Scientist: The target is the archaeal Sjogren's syndrome/scleroderma autoantigen 1 (autoantigen p27): MAKPESREIAIKKMAEALFKGAKLLSETCPKCGSPLMEIEGKKICYVCMEEEKPIETERPSLDEVEADLLRFIRDSTSMLRNMRDTRKAIEVLRCILVAVAALKAIKSLKKLESIEESGN

The starting nanobody, numbered sequentially along its chain: QVQLVESGGGSVQAGGSLRLSCAASGYFDSILIMGWFRQAPGKEREGVAALLVREGETYYADSVKGRFTVSLDNAKNTVYLQMNSLKPEDTALYYCAAFLLASSSSGRPPIAYYWGQGTQVTVSA

The predicted pose of the binder on its target:
């Protein structure tokens, strides 16, 4: 799913680069086989560059952020069950507390969806 | 193997019009970009116009904006360049270029590119 969108972004950037003076090289990328382009003396593979970017789709929805926080909390509480080091346990609890507070804020924002101000 | 065949070049007086065509044929999955480049004697090859096939987005060199129009017949894999209000400065060898997904029996098809042989456009004063 993300691969087709990433490749389309790379192709658009290649087209834009050609009209901004980039040179299309006969050399291909050793990693993926796509054509290399040269800008200011540097060889670039736009296909690999876009695939290596973190998934920066549109901004994650509030639903996605909420799900990530819930997963973090679940995993962190599972760690606590067998944890004997008190100092490490306190650190994990602090992280859980912050995650719960963030989750509460996210749920408030979801309820107010179109409002830029945060609620609580 | 992929072939790009240009046609439509020729001689015309300044102010005239020409329409270039470029048909892509051969063994490939899909075309991603089709476009036109030109090279005048003693000058570097420059981009003229290009079309992103799926998005429909077009790009033009500043020197041809408003005079040239790129379009695509996707069913025939043919790109056109309508050139209006031609100037002597437009005299050049015009090349078709295509970026496409090569066919692959496994995994991710690579992007390949191809050039046509070029078609001469000559604009007399």
């Amino acid at each position: 799913m993300a691969k087709p969108e990433s490749r389309e972004i790379a192709i658009k950037k290649m087209a834009e680069a050609l009209f901004k003076g980039a040179k299309l090289l006969s050399e291909t990328c050793p990693k993926c086989g796509s054509p290399l382009m040269e800008i200011e003396g540097k060889k670039i593979c736009y296909v690999c560059m876009e695939e290596e970017k973190p998934i920066e789709t549109e901004r994650p929805s509030l639903d996605e952020v909420e799900a990530d926080l819930l997963r973090f909390i679940r995993d962190s509480t599972s760690m606590l069950r067998n944890m004997r080091d008190t100092r490490k346990a306190i650190e994990v609890l602090r992280c859980i507390l912050v995650a719960v507070a963030a989750l509460k804020a996210i749920k408030s924002l979801k309820k107010l969806e179109s409002i830029e101000e945060s609620g609580n | 193997q992929v072939q790009l065949v240009e046609s439509g070049g020729g001689s015309v007086q300044a102010g005239g019009s020409l329409r270039l065509s470029c048909a892509a044929s051969g063994y490939f999955d899909s075309i991603l970009i089709m476009g036109w480049f030109r090279q005048a004697p003693g000058k570097e090859r420059e981009g003229v116009a290009a079309l992103l096939v799926r998005e429909g987005e077009t790009y033009y060199a500043d020197s041809v904006k408003g005079r040239f129009t790129v379009s695509l017949d996707n069913a025939k894999n043919t790109v056109y360049l309508q050139m209006n209000s031609l100037k002597p400065e437009d005299t050049a060898l015009y090349y078709c270029a295509a970026f496409l997904l090569a066919s692959s029996s496994s995994g991710r098809p690579p992007i390949a590119y191809y050039w046509g042989q070029g078609t001469q456009v000559t604009v007399s004063a």

Colleague: Every structure and binding effect here is a computed prediction, with no measurement behind it.

Scientist: The nanobody's F28, in CDR1, has no steady hold on the target. Should F28I be considered a downgrade?

Colleague: No, it is predicted to be essentially a lateral move, so the start remains our reference. The variant's pose is uncertain, which limits interpretation.

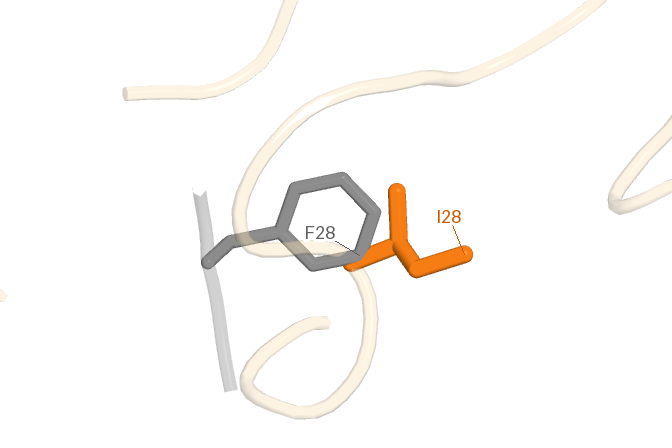
F28I laid onto the earlier pose, with the old side chain gray, the new one orange, and no target residue (otherwise blue) near enough to draw. Each close-up shows one of several predicted models, with close polar atoms joined by dashes; only those that persist from model to model count as bonds in the text.

Scientist: Our E57 forms a salt bridge with target K12, I111 touches target R7, I11 and P35, and Y113 meets target L24, L25 and P35. How does E57M/I111L/Y113W affect the favourability of binding?

Colleague: It is predicted to be about unaffected. W113 reaches target M14 and L18, but M57 gives up the salt bridge and L111 only grazes the surface. Gains and losses may cancel.

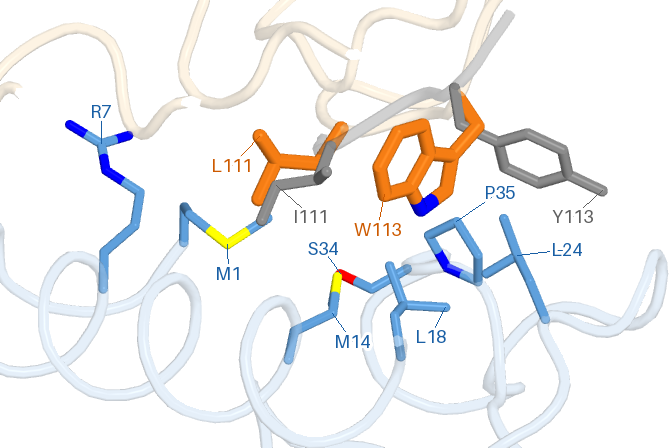
Y113W and I111L near target R7, M14, L18, L24 and P35.

Scientist: Our L32, A50 and L101 rest against target I11, F19 and R7, respectively. Does L32I/A50V/L101R improve binding?

Colleague: No, the prediction is a regression. With no reliable pose, the cause is unclear.

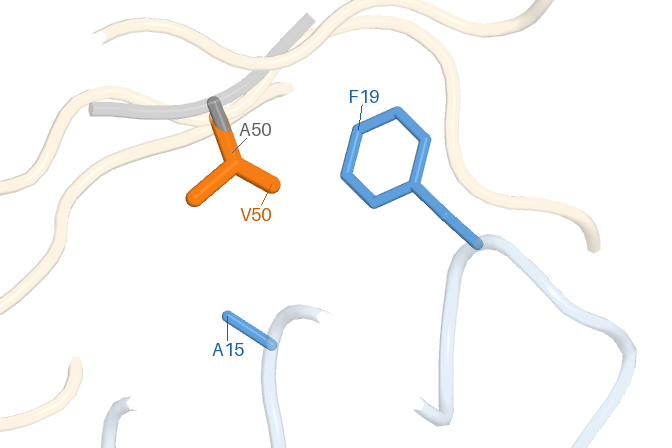
A50V beside target A15 and F19.

Scientist: L32S/F99L/Y113A changes our L32 and Y113 again, plus F99, which covers target M14, L18 and L24. What happens to binding?

Colleague: It likely stays put, so we keep the reference. The pose is too uncertain, though, to show that these side chains are dispensable.

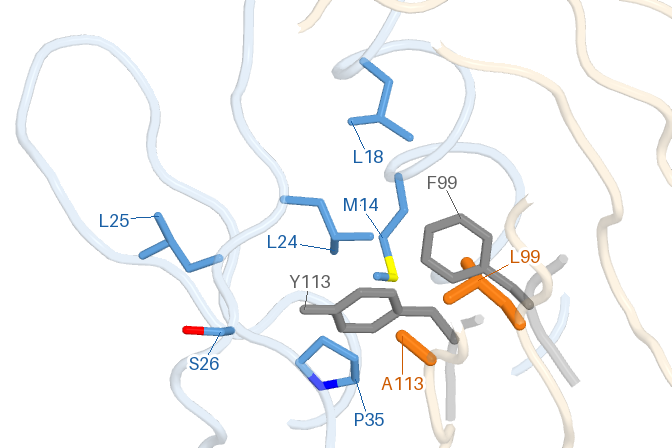
Y113A and F99L near target M14, L18, L24 and P35.

Scientist: Our I33 touches target I11, while L100 and S103 in CDR3 make no lasting contact. How would you rate I33L/L100T/S103R for affinity?

Colleague: Strongly positive, most likely, and it becomes the reference. L33 reaches target A15 as well as I11, and our L52 and F99 also meet I11. Our E44 gains a salt bridge with target K23. T100 and R103 make no steady contact. A snugger hydrophobic fit along the target helix is plausible, but no swap can take the credit alone.

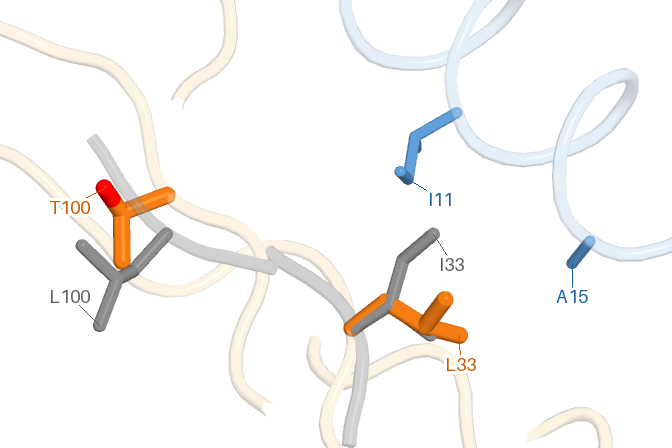
I33L and L100T with target I11 and A15.

Scientist: Our L32 and L33 share target I11, and R54 pairs with target E8. Is L32F/L33V/R54G predicted to bind more strongly?

Colleague: No, it appears to bind far more weakly. No dependable pose emerges. Glycine cannot keep the salt bridge, though either CDR1 swap could also contribute.

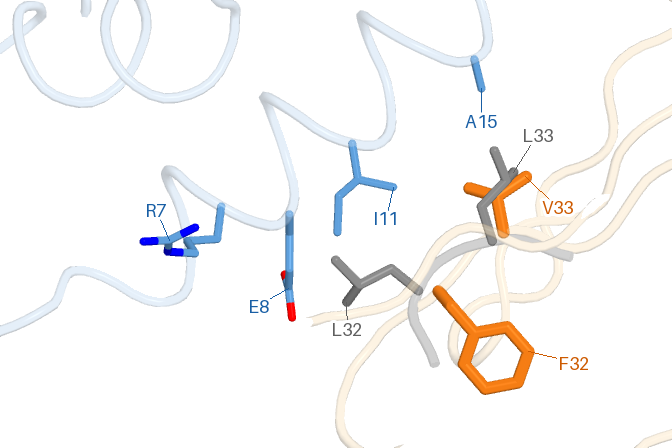
L33V and L32F near target R7, E8, I11 and A15.

Scientist: In CDR2, L52 touches target I11 and K12, E57 pairs with K12, and Y59 lies over target A15, E16 and F19. Is L52Q/E57N/Y59M a downgrade?

Colleague: Yes, a predicted downgrade. Q52 hydrogen-bonds to target E8 and M59 keeps the tyrosine's neighbours, but N57 only brushes K12. The new bonds may not repay the lost charge pairing and contact with I11.

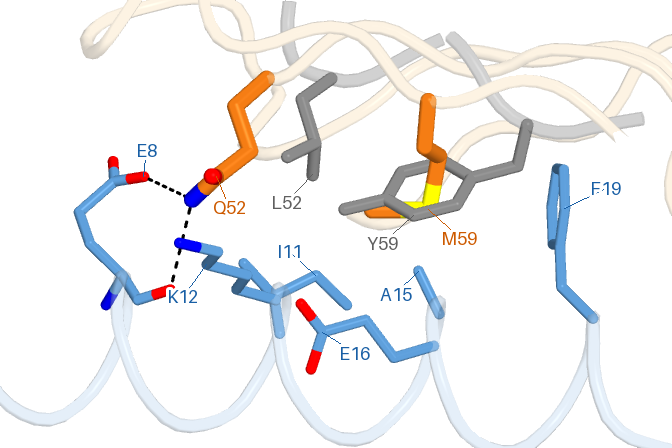
Y59M and L52Q near target E8, I11, K12, E16 and F19.

Scientist: Our F99 now sits against target I11, M14 and L24. How does F99L alone affect the favourability of binding?

Colleague: In the prediction it drops sharply. Leucine only skims those residues, and our L33 loses I11. In this reference, the hydrophobic patch seems to need the ring's bulk.

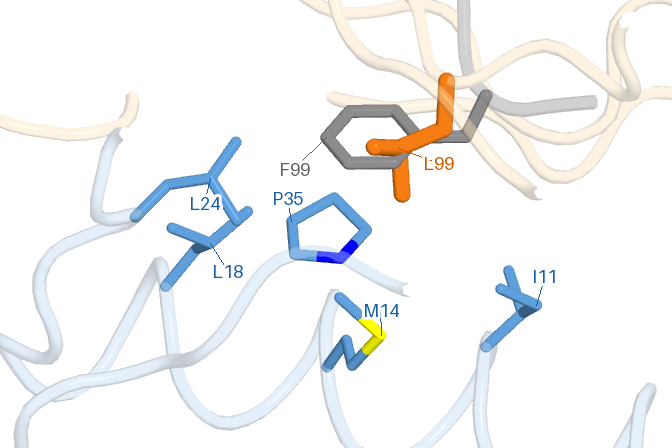
F99L near target I11, M14, L18, L24 and P35.

Scientist: Does F99T, replacing that same ring, improve binding?

Colleague: No, a large regression is predicted. Of the ring's partners, threonine keeps only target I11. Being smaller and polar, it probably leaves the patch poorly covered.

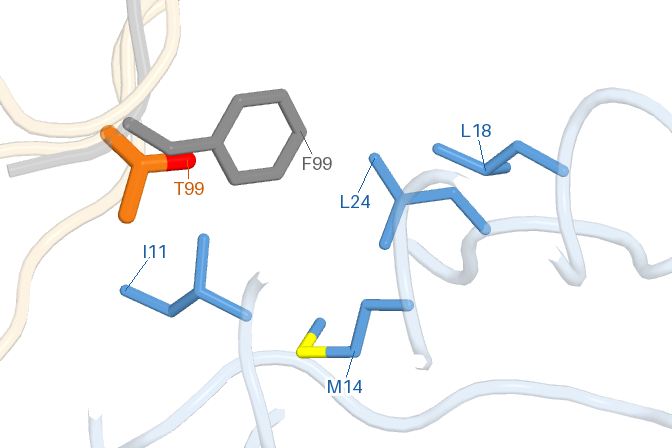
F99T near target I11, M14, L18 and L24.

Scientist: Our E57 pairs with target K12, L101 touches target R7, and I111 meets target I11, V47 and, through its backbone, S34. What happens to binding with E57W/L101W/I111L?

Colleague: It likely falls a long way. W101 reaches target I11 and V47, but the K12 salt bridge goes, and our L33 and L52 lose I11. The added bulk may unseat the neighbouring loops.

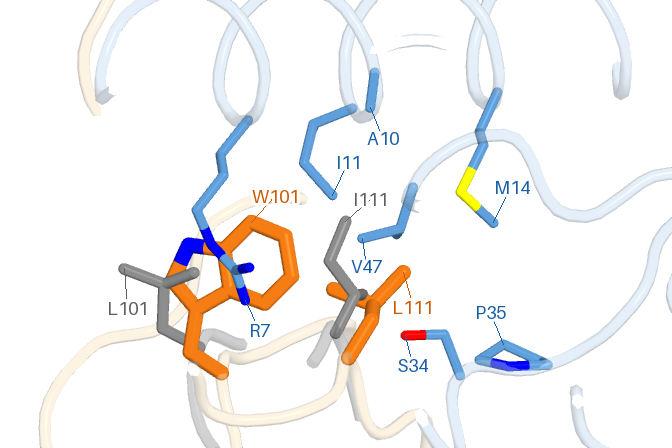
I111L and L101W near target R7, I11, M14, P35 and V47.

Scientist: Our P110 lies against G33 and S34 in a target loop. How would you rate P110R for affinity?

Colleague: Positive, most likely, and this is the new reference. R110 touches target C32 and G33 and hydrogen-bonds to the G33 backbone, while our A102 gains a backbone bond to target R7. Proline has no hydrogen-bond donor, so arginine may better suit this loop's exposed backbone.

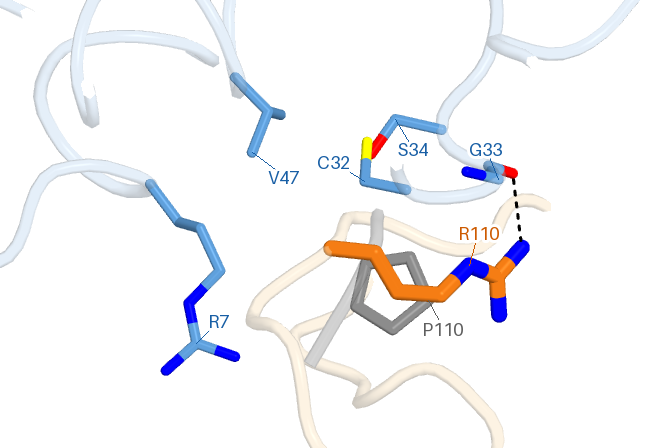
P110R near target R7, C32, G33 and S34.

Scientist: Our L101 and A102 both engage target R7, and R108 lies against target K31 and C32. Is L101Y/A102Y/R108Q predicted to bind more strongly?

Colleague: No, it appears much weaker. Y101 still touches R7, but Y102 loses the backbone bond, Q108 hardly reaches C32, and our R110 loses its bond to target G33. CDR3 may be sitting less well overall.

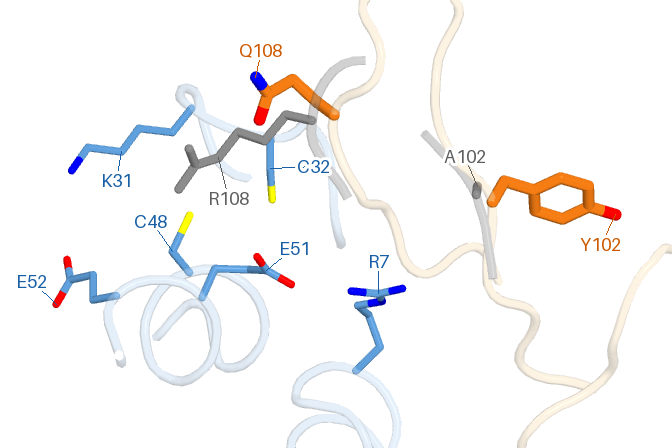
R108Q and A102Y near target R7, K31, C32 and E51.

Scientist: Our R108 and R110 line the target's K31 to G33 stretch, and I111 sits among target R7, I11, P35 and V47. Is R108K/R110Y/I111F a downgrade?

Colleague: Yes, a large one in the prediction. F111 reaches target A10 and M14, but K108 only grazes K31, Y110 lacks the G33 bond, and our A102 lets go of R7. Extra aromatic contact apparently doesn't compensate.

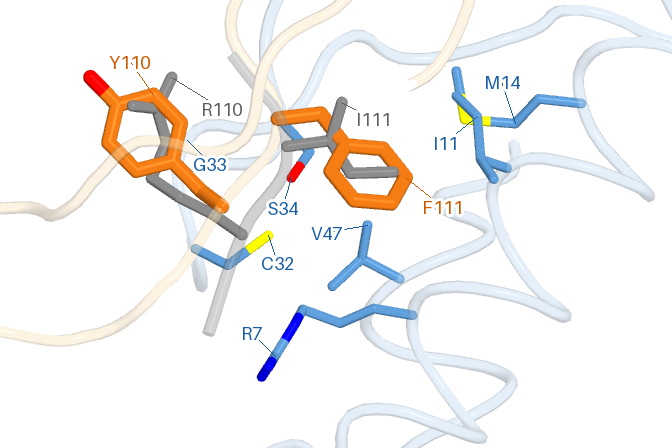
I111F and R110Y near target R7, I11, M14, C32 and G33.

Scientist: Our A102 holds target R7 through its backbone. How does A102V alone affect the favourability of binding?

Colleague: It is predicted to fall steeply. Valine, like tyrosine earlier, loses that bond and makes no steady contact. A larger side chain may prevent the loop from taking the required shape.

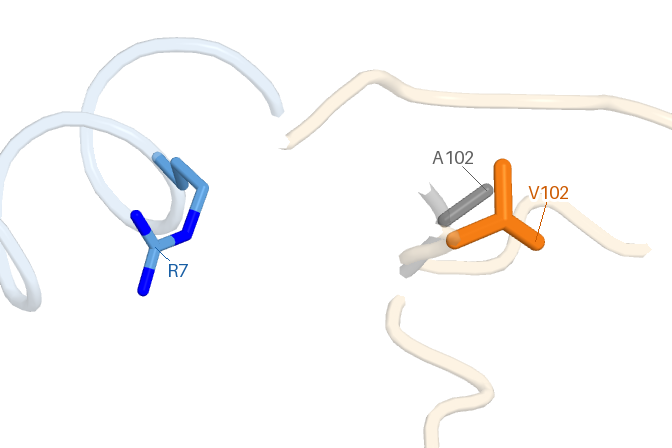
A102V beside target R7.

Scientist: Our R110 bonds to the backbone of target G33. Does R110N improve binding?

Colleague: No, predicted binding is neither better nor worse, so arginine stays. N110 bonds to the backbone of target C32 instead and to target R7, while our R108 pairs with target E51. Hydrogen bonding to this loop may matter more than charge at 110.

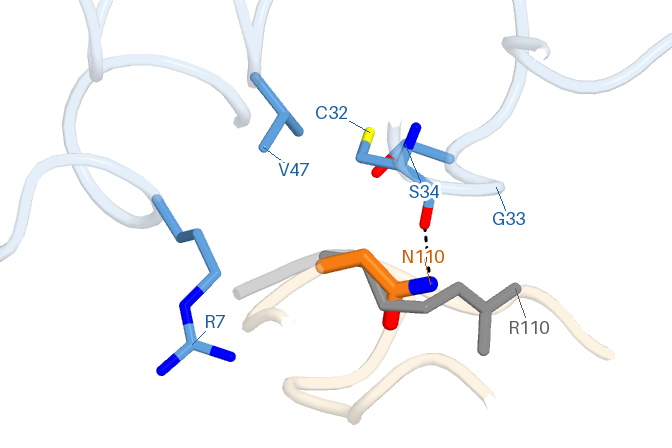
R110N near target R7, C32, G33 and S34.

Scientist: Our S104 just brushes target C32, R108 touches target K31 and C32, and I111 lies between target R7, I11, P35 and V47. What happens to binding with S104Q/R108I/I111M?

Colleague: It likely drops substantially. Q104 bonds to the C32 backbone and I108 still touches C32, but M111 trades R7 and P35 for target M14. Our L32 and A102 also lose R7, which may be part of the cost.

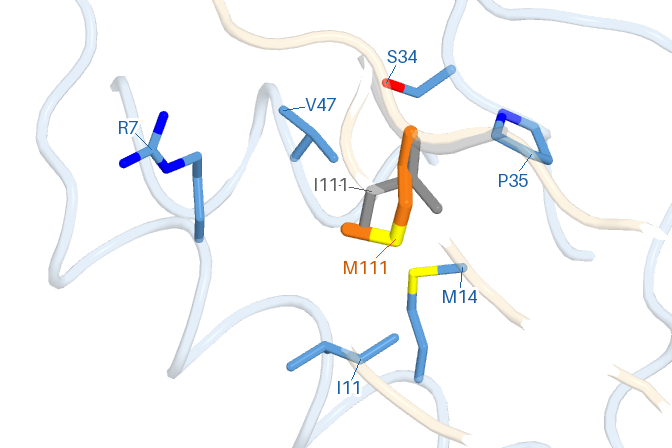
I111M, with the old binder laid onto the new pose, near target R7, I11, M14, P35 and V47.

Scientist: Our R108 lies against target C32 and the like-charged K31. How would you rate R108E for affinity?

Colleague: Negative, most likely. Glutamate finds no steady partner, not even K31. Arginine's long side chain may provide contact that outweighs the repulsion.

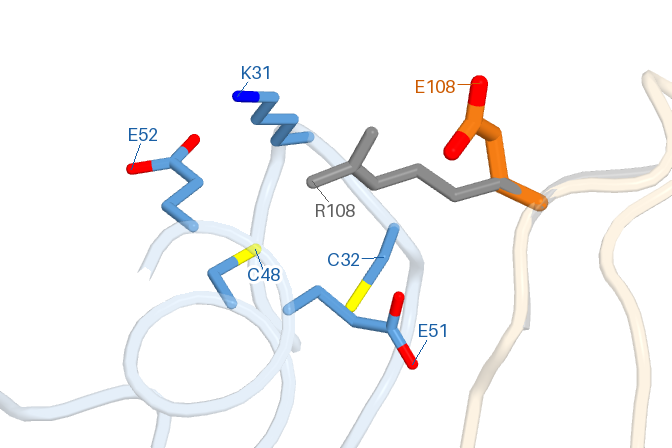
R108E near target K31, C32, E51 and E52.

Scientist: Which design comes out best?

Colleague: The one carrying I33L/L100T/S103R/P110R, predicted to bind far better than the start and with a confident pose: QVQLVESGGGSVQAGGSLRLSCAASGYFDSILLMGWFRQAPGKEREGVAALLVREGETYYADSVKGRFTVSLDNAKNTVYLQMNSLKPEDTALYYCAAFTLARSSSGRPRIAYYWGQGTQVTVSA

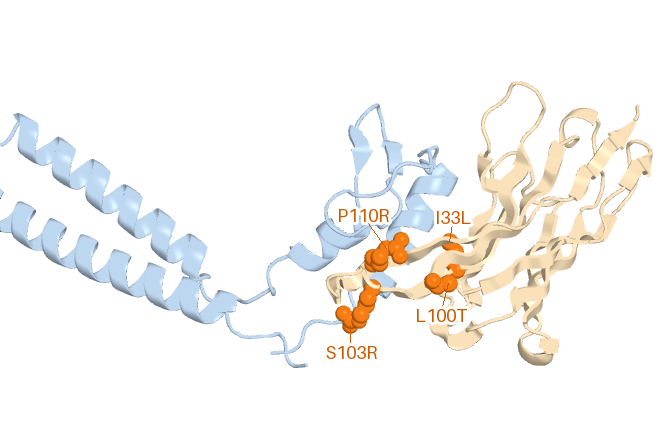
The final complex, with the target pale blue, the binder pale orange and the changed side chains as orange spheres.

Scientist: What does this target want from a binder?

Colleague: The predictions favor hydrophobic cover for target I11, A15, F19 and L24, supplied here by the binder's L32, L33, Y59, F99 and I111. Around that, the binder's R54, E57 and E44 complement target E8, K12 and K23, though their individual worth is untested.

Single swaps give the firmest guidance, all in CDR3. They favor phenylalanine at 99, a small alanine at 102, arginine at 108, and arginine or asparagine at 110 to bond with the target's C32 and G33 backbone. They argue against shrinking 99, enlarging 102 or reversing the charge at 108 merely because a target lysine is nearby.